The target is a bacterial BrnT family toxin: MATWDEAKRRRNIKDHGLDFAGCEAIWDNFTITREDIRHAYGEKRLVTFGILEGDAVVMVHTERRAGPHIISLRKAEKHEARYYFKVAKDYFK

The starting binder is an antibody Fv: VH: QVQLVQSGAEVKKPGASVKVSCKASGYNSLLAIINWVRQATGQGLEWMGWMVFGFRSTGYAQKFQGRVTMTRNTSISTAYMELSSLRSEDTAVYYCARDIELDEDPDPYAMEVWGQGTTVTVSS VL: QSVLTQPPSVSAAPGQKVTISCSGSSSNIGSRYVYWYQQLPGTAPKLLIYSNNKRPSGIPDRFSGSKSGTSATLGITGLQTGDEADYYCGTNDASLKGHTVFGGGTKLTVL

Folding the sequences together gives this model.
């Protein structure tokens, strides 16, 4: 079960036009998950590339016992979409 | 190899919309990235946006956000760019362009294959 | 207003060498690949250089590209009258979501 900070959810809608609600659908398709080493970490931060309703997206989240805790969700930039679809090409054949 | 053939010239009045088509002949990958670039007479190149041909992933330049829509019909290998609320400053040649495909290297944004261009004239 | 700055024009005689500069910033040329386009009069642009210094198939080696800091340079040796064209540099800008940005173009005249 995904969780999030409600203030961050509202900010994400304002900044990116995407709602955290329903974001678990990203795991219904091919995903690429990497550890985000750019930040100082009391908590392991992950970046997941995936697809929602045919649109490549990038999700930042942490692992928690109840499931992923969502920090941000945005549309993929061009280089990210290109990367995702090249890696996922056999999945989407 | 791949050629991009665009629809013919258009003359429009201010406030109208235009939809330019870009048909790929030969091999057409669903993973191809199609760009749209315009050029007013005597001016430089102006990038408008990108789309992944087989999917809904797009990105639009801020200047055109809200007025441009990029779509496709994969069954006829055709990409479309629609620009609404036209004004005289939109008079230009509109190009579609396909990004270079590199298997081994980080992905540059170079546009390797260009359509012939579509002249859109907006006048009262 | 082009994000990348190019000289408006350059000229040289047949057989000579010319360079065309392209000046940007740390958010674009300084951190991203540069590419160059040739636009012959009345035609669509043609990719000349990608990944800073690589040539697509069919582009002769008298065309070269390089990059240093936040600037890039297109070099053309053995100038021919058929090289008379507009030349554009392009790259992607991190501050603009990785969007494509172009220089304003340089008109090359071969005298």

Binder residues carry the label HC (heavy chain) or LC (light chain) and are numbered sequentially along each chain; unlabelled residues belong to the target. All structures and outcomes here come from computation, not measurement.

The site centers on a helical stretch that offers positive charge at Lys78 and Arg82 and nonpolar surface at Ala81 and Phe85. In the starting design, HC Asp99 forms salt bridges with Lys78 and Arg82, while HC Leu31, HC Val52 and HC Phe55 gather around Phe85. Alongside, CDR-H2 hydrogen-bonds to the segment from Gly54 to Ala56, and LC Lys97 rests against Glu77.

## Trial 1: LC 32

The mutation LC R32K is computed to be neutral, so the starting design remains the incumbent. Neither arginine nor lysine keeps a steady hold on the target from this CDR-L1 position, and the exchange preserves the charge.

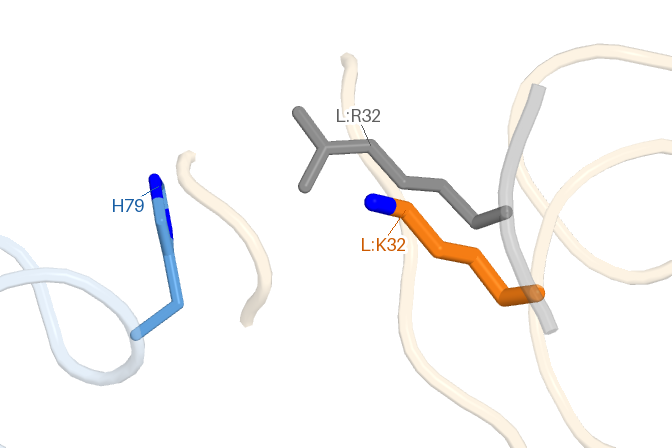
LC R32K near His79, with the old side chain in gray, the new one in orange and the target in blue. The close-ups each come from a single predicted structure, whose polar contacts are dashed; a bond that most other predictions lack is treated as absent in the text.

## Trial 2: HC 31 and 109

HC L31Y/Y109D is computed to be favorable and becomes the incumbent. HC Tyr31 lies against Phe85 and Lys89, as the leucine did. HC Tyr109 had packed against Lys78 and His79 and hydrogen-bonded to the His79 backbone; the aspartate instead forms salt bridges with Lys78 and Arg82. Elsewhere, HC Trp50 loses Glu77 and HC Phe55 loses Phe92. Charge pairing and a broader ring are both plausible benefits, but this trial cannot separate them.

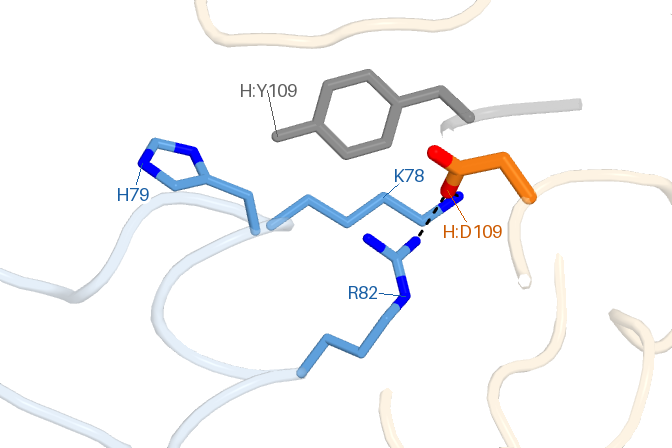
HC Y109D with Lys78, His79 and Arg82.

## Trial 3: LC 99

LC H99N makes no appreciable computed difference and is not kept. Neither residue at this CDR-L3 position engages the target steadily. A salt bridge appears between HC Glu101 and Lys89, without improving the design's standing.

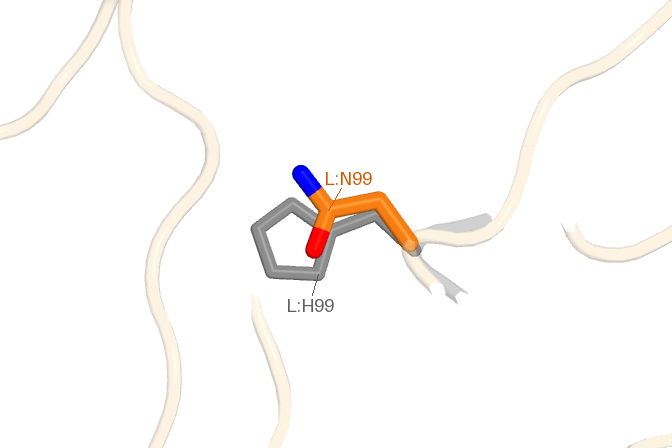
LC H99N, with no target residue near enough to show.

## Trial 4: HC 57 and 109

The pair HC S57D/D109E is computed to be strongly unfavorable. HC Ser57 hydrogen-bonds to Asp55 and the Ala56 backbone. Aspartate keeps the backbone bond and presses against Asp55, Ala56 and Phe85, but loses the bond to Asp55 and probably suffers from placing one acid beside another. Meanwhile, HC Glu109 touches Lys78 without either former salt bridge. Both changes could contribute, and added contacts elsewhere with Glu77, Lys89 and Phe92 do not compensate.

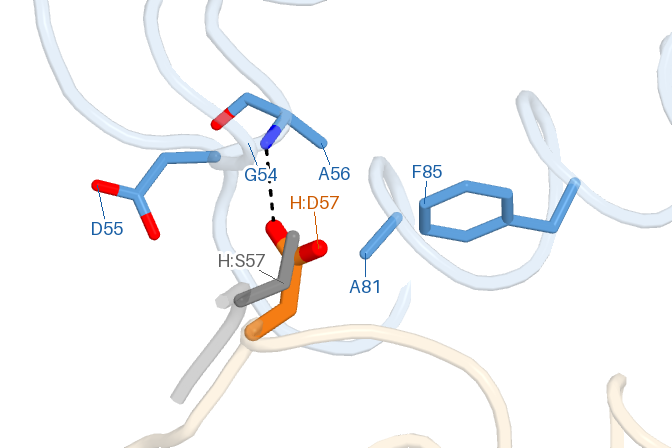
HC S57D among Gly54, Asp55, Ala56, Ala81 and Phe85.

## Trial 5: HC 50 and 57

HC W50Y/S57W is computed to be strongly unfavorable, and the incumbent stands. There, HC Trp50 covers Lys78 and Ala81 while HC Ser57 bonds to Asp55 and Ala56. The variant cannot be placed reliably on the target, so its contacts offer no explanation. Crowding by a tryptophan in place of a small serine is one possibility.

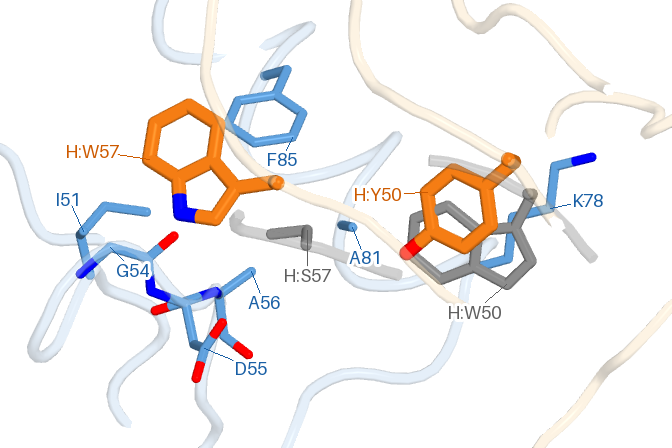
HC W50Y/S57W with target residues including Asp55, Ala56, Lys78 and Ala81.

## Trial 6: HC 56 and 57

Changing two neighbors, HC R56Q/S57L, is computed to be highly unfavorable. The incumbent pairs the HC Arg56 backbone with that of Gly54, but the model gives no trustworthy binding arrangement for the variant. Leucine has no hydroxyl to reproduce the serine's hydrogen bonds, which may matter, although the glutamine's share is unknown.

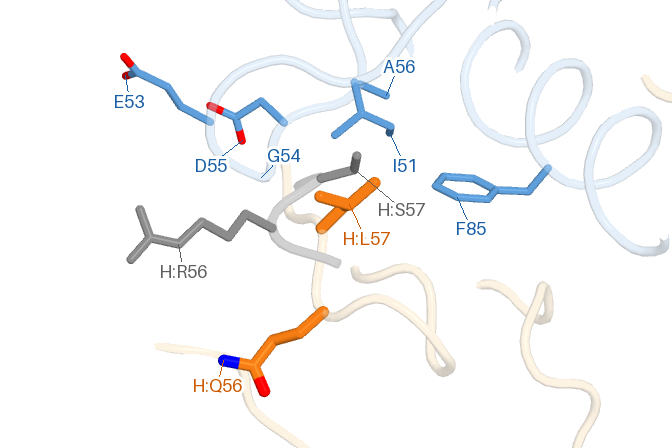
HC R56Q/S57L with Ile51, Glu53 through Ala56, and Phe85.

## Trial 7: HC 33 and 107

HC I33F/D107Y is computed to be favorable, and both mutations join the incumbent. HC Ile33 reached Lys78 and Arg82; phenylalanine keeps those and extends over Ala81 and Phe85. HC Asp107, which paired with Arg82 at the start, has no steady partner going into this trial, whereas tyrosine lies against Arg82 and Lys86. Aromatic rings can cover the long carbon stems of basic residues, so fuller packing by either or both likely explains the gain.

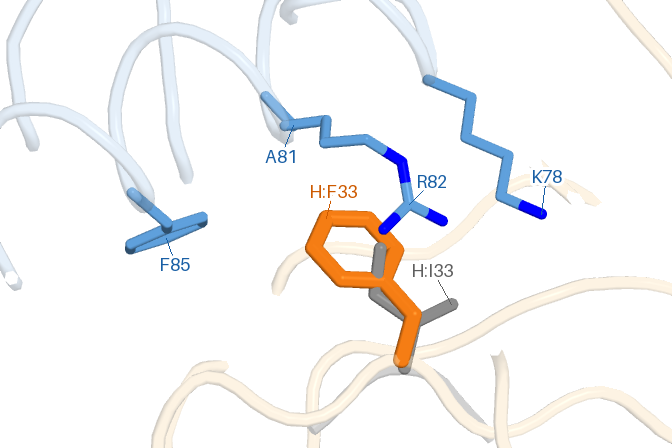
HC I33F with Lys78, Ala81, Arg82 and Phe85.

## Trial 8: HC 56 and 109

For HC R56Y/D109K, the computed effect is unfavorable. HC Tyr56 preserves the packing and backbone hydrogen bond with Gly54. HC Lys109, however, gives up the aspartate's salt bridge to Arg82 and finds no replacement. Bringing a positive charge toward a basic patch is the likelier cause, though the two mutations are not tested apart.

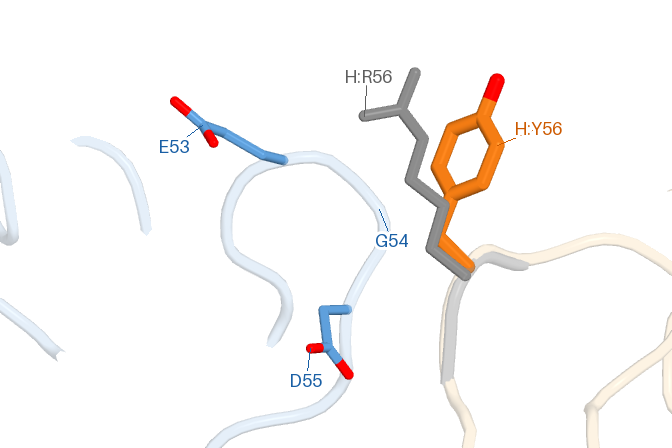
HC R56Y beside Glu53, Gly54 and Asp55.

## Trial 9: HC 31 and 109

HC Y31F/D109Y is computed to be neutral, leaving the incumbent in place. HC Phe31 retains Phe85 and Lys89 and also reaches Phe92, suggesting that the tyrosine hydroxyl is dispensable. HC Tyr109 exchanges the Arg82 salt bridge for packing along Lys78, His79 and Arg82. Nearby, HC Phe55 regains Phe92, while HC Asp99 loses its packing against Arg82.

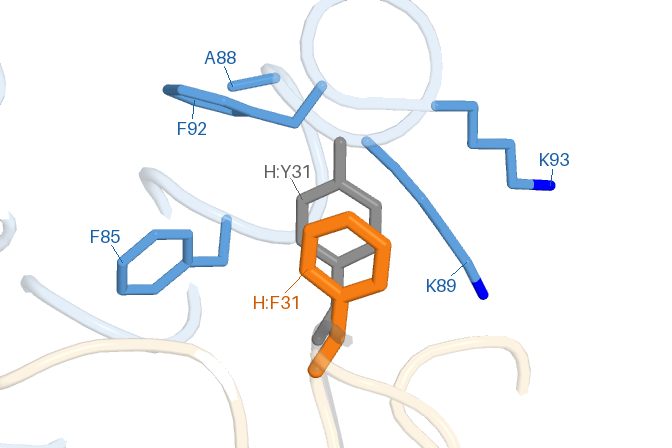
HC Y31F with Phe85, Ala88, Lys89, Phe92 and Lys93.

## Trial 10: HC 109

On its own, HC D109Y is computed to be neutral and is not retained. The salt bridge to Arg82 gives way to contact with Lys78 and a hydrogen bond to the His79 backbone, and HC Phe33 slips off Phe85. Aspartate and tyrosine thus seem comparable here. That hints that HC L31Y mattered in trial 2, but the surrounding residues have since changed.

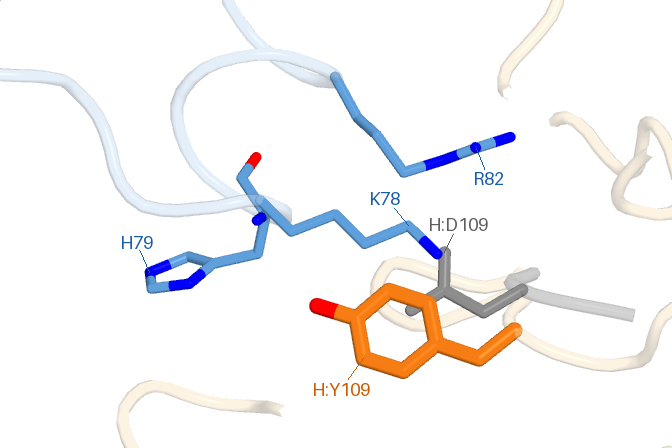
HC D109Y with Lys78, His79 and Arg82.

## Trial 11: HC 102 and LC 100

The computed outcome of HC L102I/LC T100Y is essentially no change, and neither mutation is kept. At HC position 102, neither leucine nor isoleucine makes lasting contact. LC Thr100 only grazes Lys78, and the larger tyrosine finds no stable partner, so little interface is gained or lost.

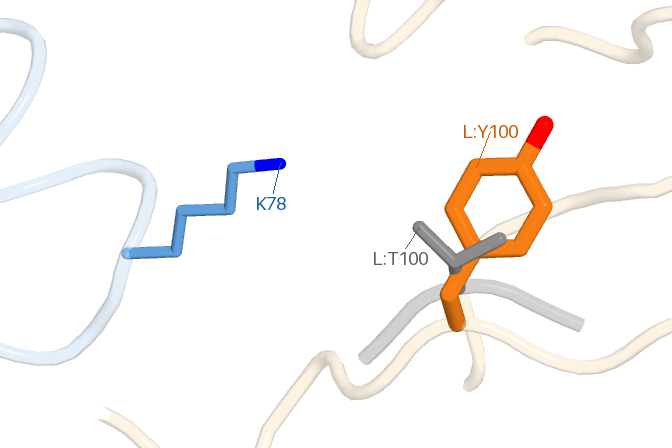
LC T100Y with Lys78.

## Trial 12: HC 57

The single mutation HC S57R is computed to be strongly unfavorable. Arginine lies across Asp55, Ala56 and Lys75 and bonds to the Ala76 backbone, but it forfeits the serine's hydrogen bonds and brings its charge close to that of Lys75. Here the cost belongs to this position alone. Since variants carrying acidic, aromatic, aliphatic and basic replacements all fare badly, a need for serine's small size and hydroxyl fits better than repulsion alone.

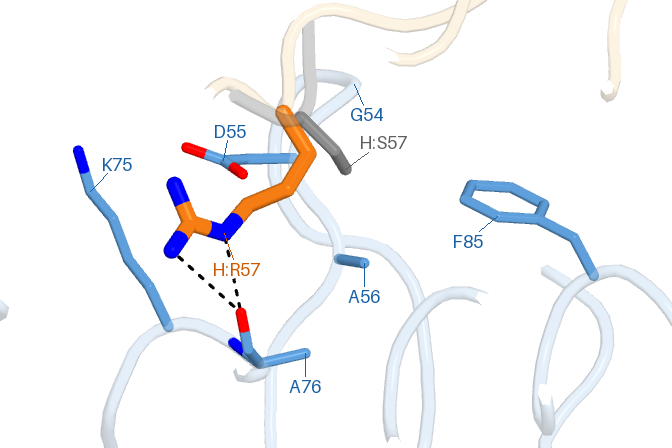
HC S57R with Gly54, Asp55, Ala56, Lys75, Ala76 and Phe85.

## Trial 13: HC 50 and 56

HC W50Y/R56K is computed to be unfavorable. HC Tyr50 still meets Lys78 but no longer reaches Ala81, while HC Lys56 holds Gly54 just as arginine does. HC Ser57 picks up contact with Phe85. The smaller ring's reduced coverage is a reasonable suspect, but every variant that replaces HC Arg56 also loses ground, so a role for that side chain cannot be excluded.

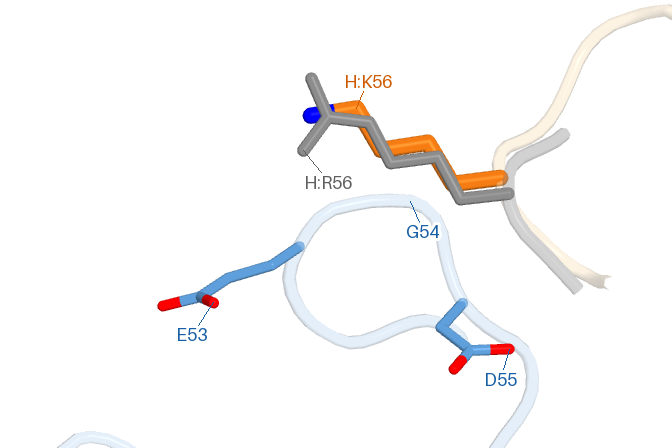
HC R56K beside Glu53, Gly54 and Asp55.

## Trial 14: HC 108

HC P108R is computed to be favorable and gives a new incumbent. Proline only brushed Arg82, whereas HC Arg108 hydrogen-bonds to it through the backbone. HC Leu102 now settles against Arg82, Phe85 and Lys86, although HC Asp109 loses its salt bridge to Arg82. An added positive charge seems ill suited to this surface, so the benefit may come from releasing proline's backbone constraint and letting CDR-H3 rearrange.

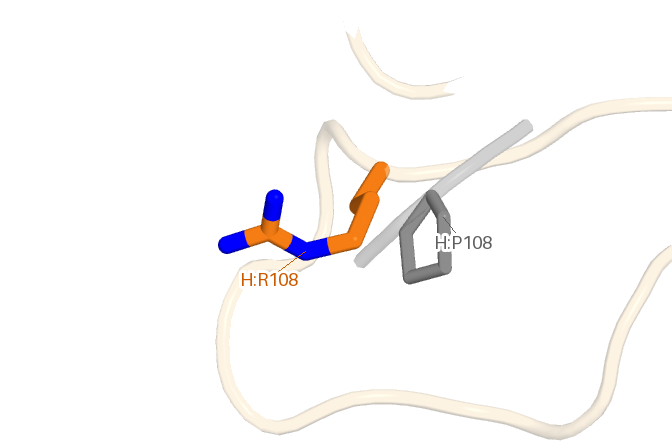
HC P108R, with no target residue close enough to be drawn.

## Trial 15: HC 52 and LC 97

The combination HC V52W/LC K97Q is computed to be highly unfavorable. HC Trp52 touches Ala81 as well as the valine's partner Phe85, but HC Phe33 and HC Phe55 both lose Phe85, and HC Trp50 loses Ala81. The bulky ring appears to displace its neighbors. LC Gln97 also keeps only a trace of the lysine's contact with Glu77, and losing a positive charge near that acid may add to the cost.

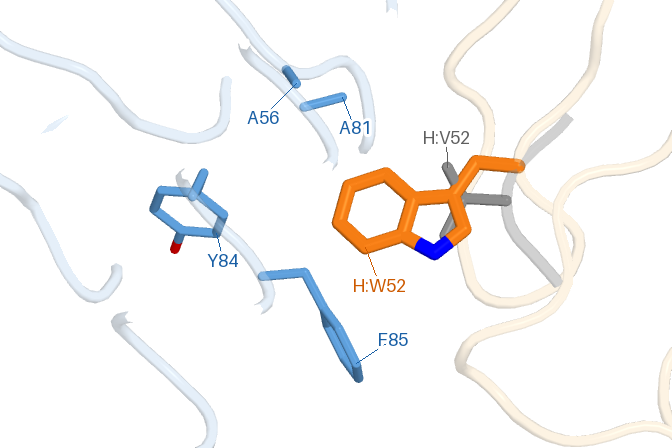
HC V52W with Ala56, Ala81, Tyr84 and Phe85.

## Trial 16: HC 31 and 109

HC Y31F/D109E is computed to be neutral, so the incumbent stays. HC Phe31 covers Phe85 and Lys89 as tyrosine does. HC Glu109 preserves the aspartate's current salt bridge with Lys78 but not its contact with Arg82, and HC Asn35 gains a hydrogen bond to Lys78. Tolerance of glutamate here points toward HC S57D as the main liability in trial 4, albeit in a different background.

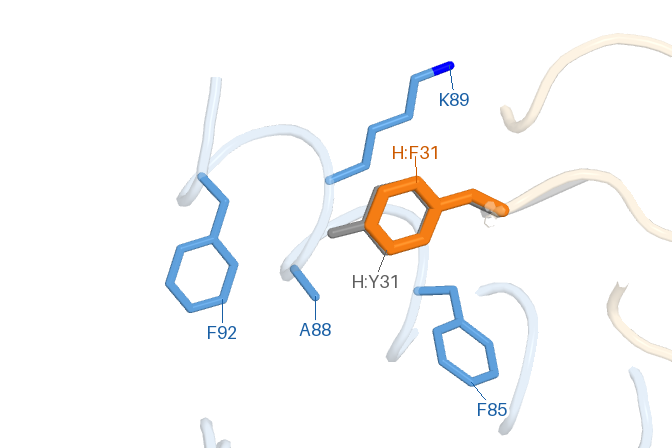
HC Y31F with Phe85, Ala88, Lys89 and Phe92.

## Trial 17: HC 107

With HC Y107R, the design is computed to be level with the incumbent, which is retained. HC Tyr107 by now packs against and hydrogen-bonds to His79, and arginine does both too. HC Asn35 again gains a bond to Lys78. The conserved His79 contacts may explain why such different side chains serve equally.

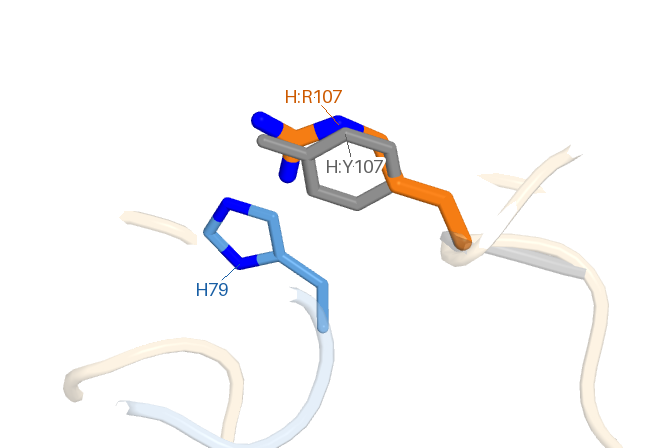
HC Y107R with His79.

## The resulting design

The best design in the series is the incumbent from trial 14, carrying HC L31Y/I33F/D107Y/P108R/Y109D with an unchanged LC. Relative to the start, this set is computed to be strongly favorable, and the interface is predicted with confidence.

Its sequence is: VH: QVQLVQSGAEVKKPGASVKVSCKASGYNSLYAFINWVRQATGQGLEWMGWMVFGFRSTGYAQKFQGRVTMTRNTSISTAYMELSSLRSEDTAVYYCARDIELDEDPYRDAMEVWGQGTTVTVSS VL: QSVLTQPPSVSAAPGQKVTISCSGSSSNIGSRYVYWYQQLPGTAPKLLIYSNNKRPSGIPDRFSGSKSGTSATLGITGLQTGDEADYYCGTNDASLKGHTVFGGGTKLTVL

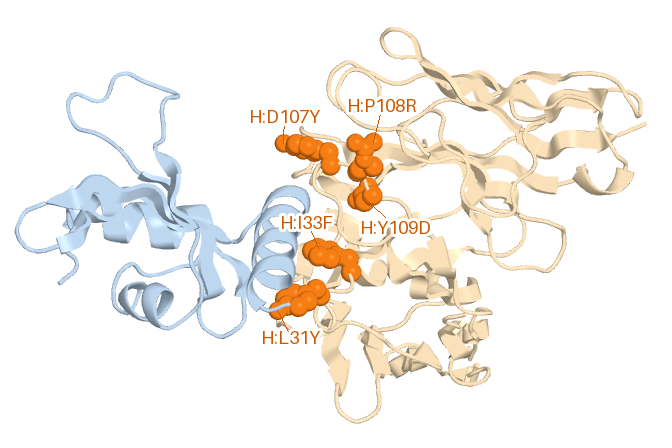
The whole final complex, with the target in pale blue, the binder in pale orange and side chains that differ from the start as orange spheres.

## What this target wants

The predictions favor a heavy chain that covers the helical face with well-fitted nonpolar side chains. The best design uses aromatic rings at HC 31, for Phe85 and Lys89, and at HC 33, spanning Lys78 to Phe85, though each entered with a second mutation. HC Trp50, a compact HC Val52 and HC Phe55 complete that surface. Beside it, the clearest preference is for serine at HC 57, bonding to Asp55 and Ala56, next to the backbone pairing of HC Arg56 with Gly54.

In CDR-H3, the favored arrangement meets basic residues with acids: HC Asp99 with Lys78 and Arg82, HC Glu101 with Lys89, and HC Glu104 with Lys86, although none of these is varied. Arginine is preferred to proline at HC 108, with HC Leu102 and HC Pro106 lying against the helix. There is latitude at HC 107 for tyrosine or arginine, and at HC 109 for aspartate, glutamate or tyrosine.

The predictions argue most directly against larger residues at HC 57. From paired mutations, they also caution against bulk at HC 52, a smaller ring at HC 50, lysine at HC 109, and replacing HC Arg56 or LC Lys97. The substitutions tried at light-chain positions with little or no target contact bring no predicted gain in binding.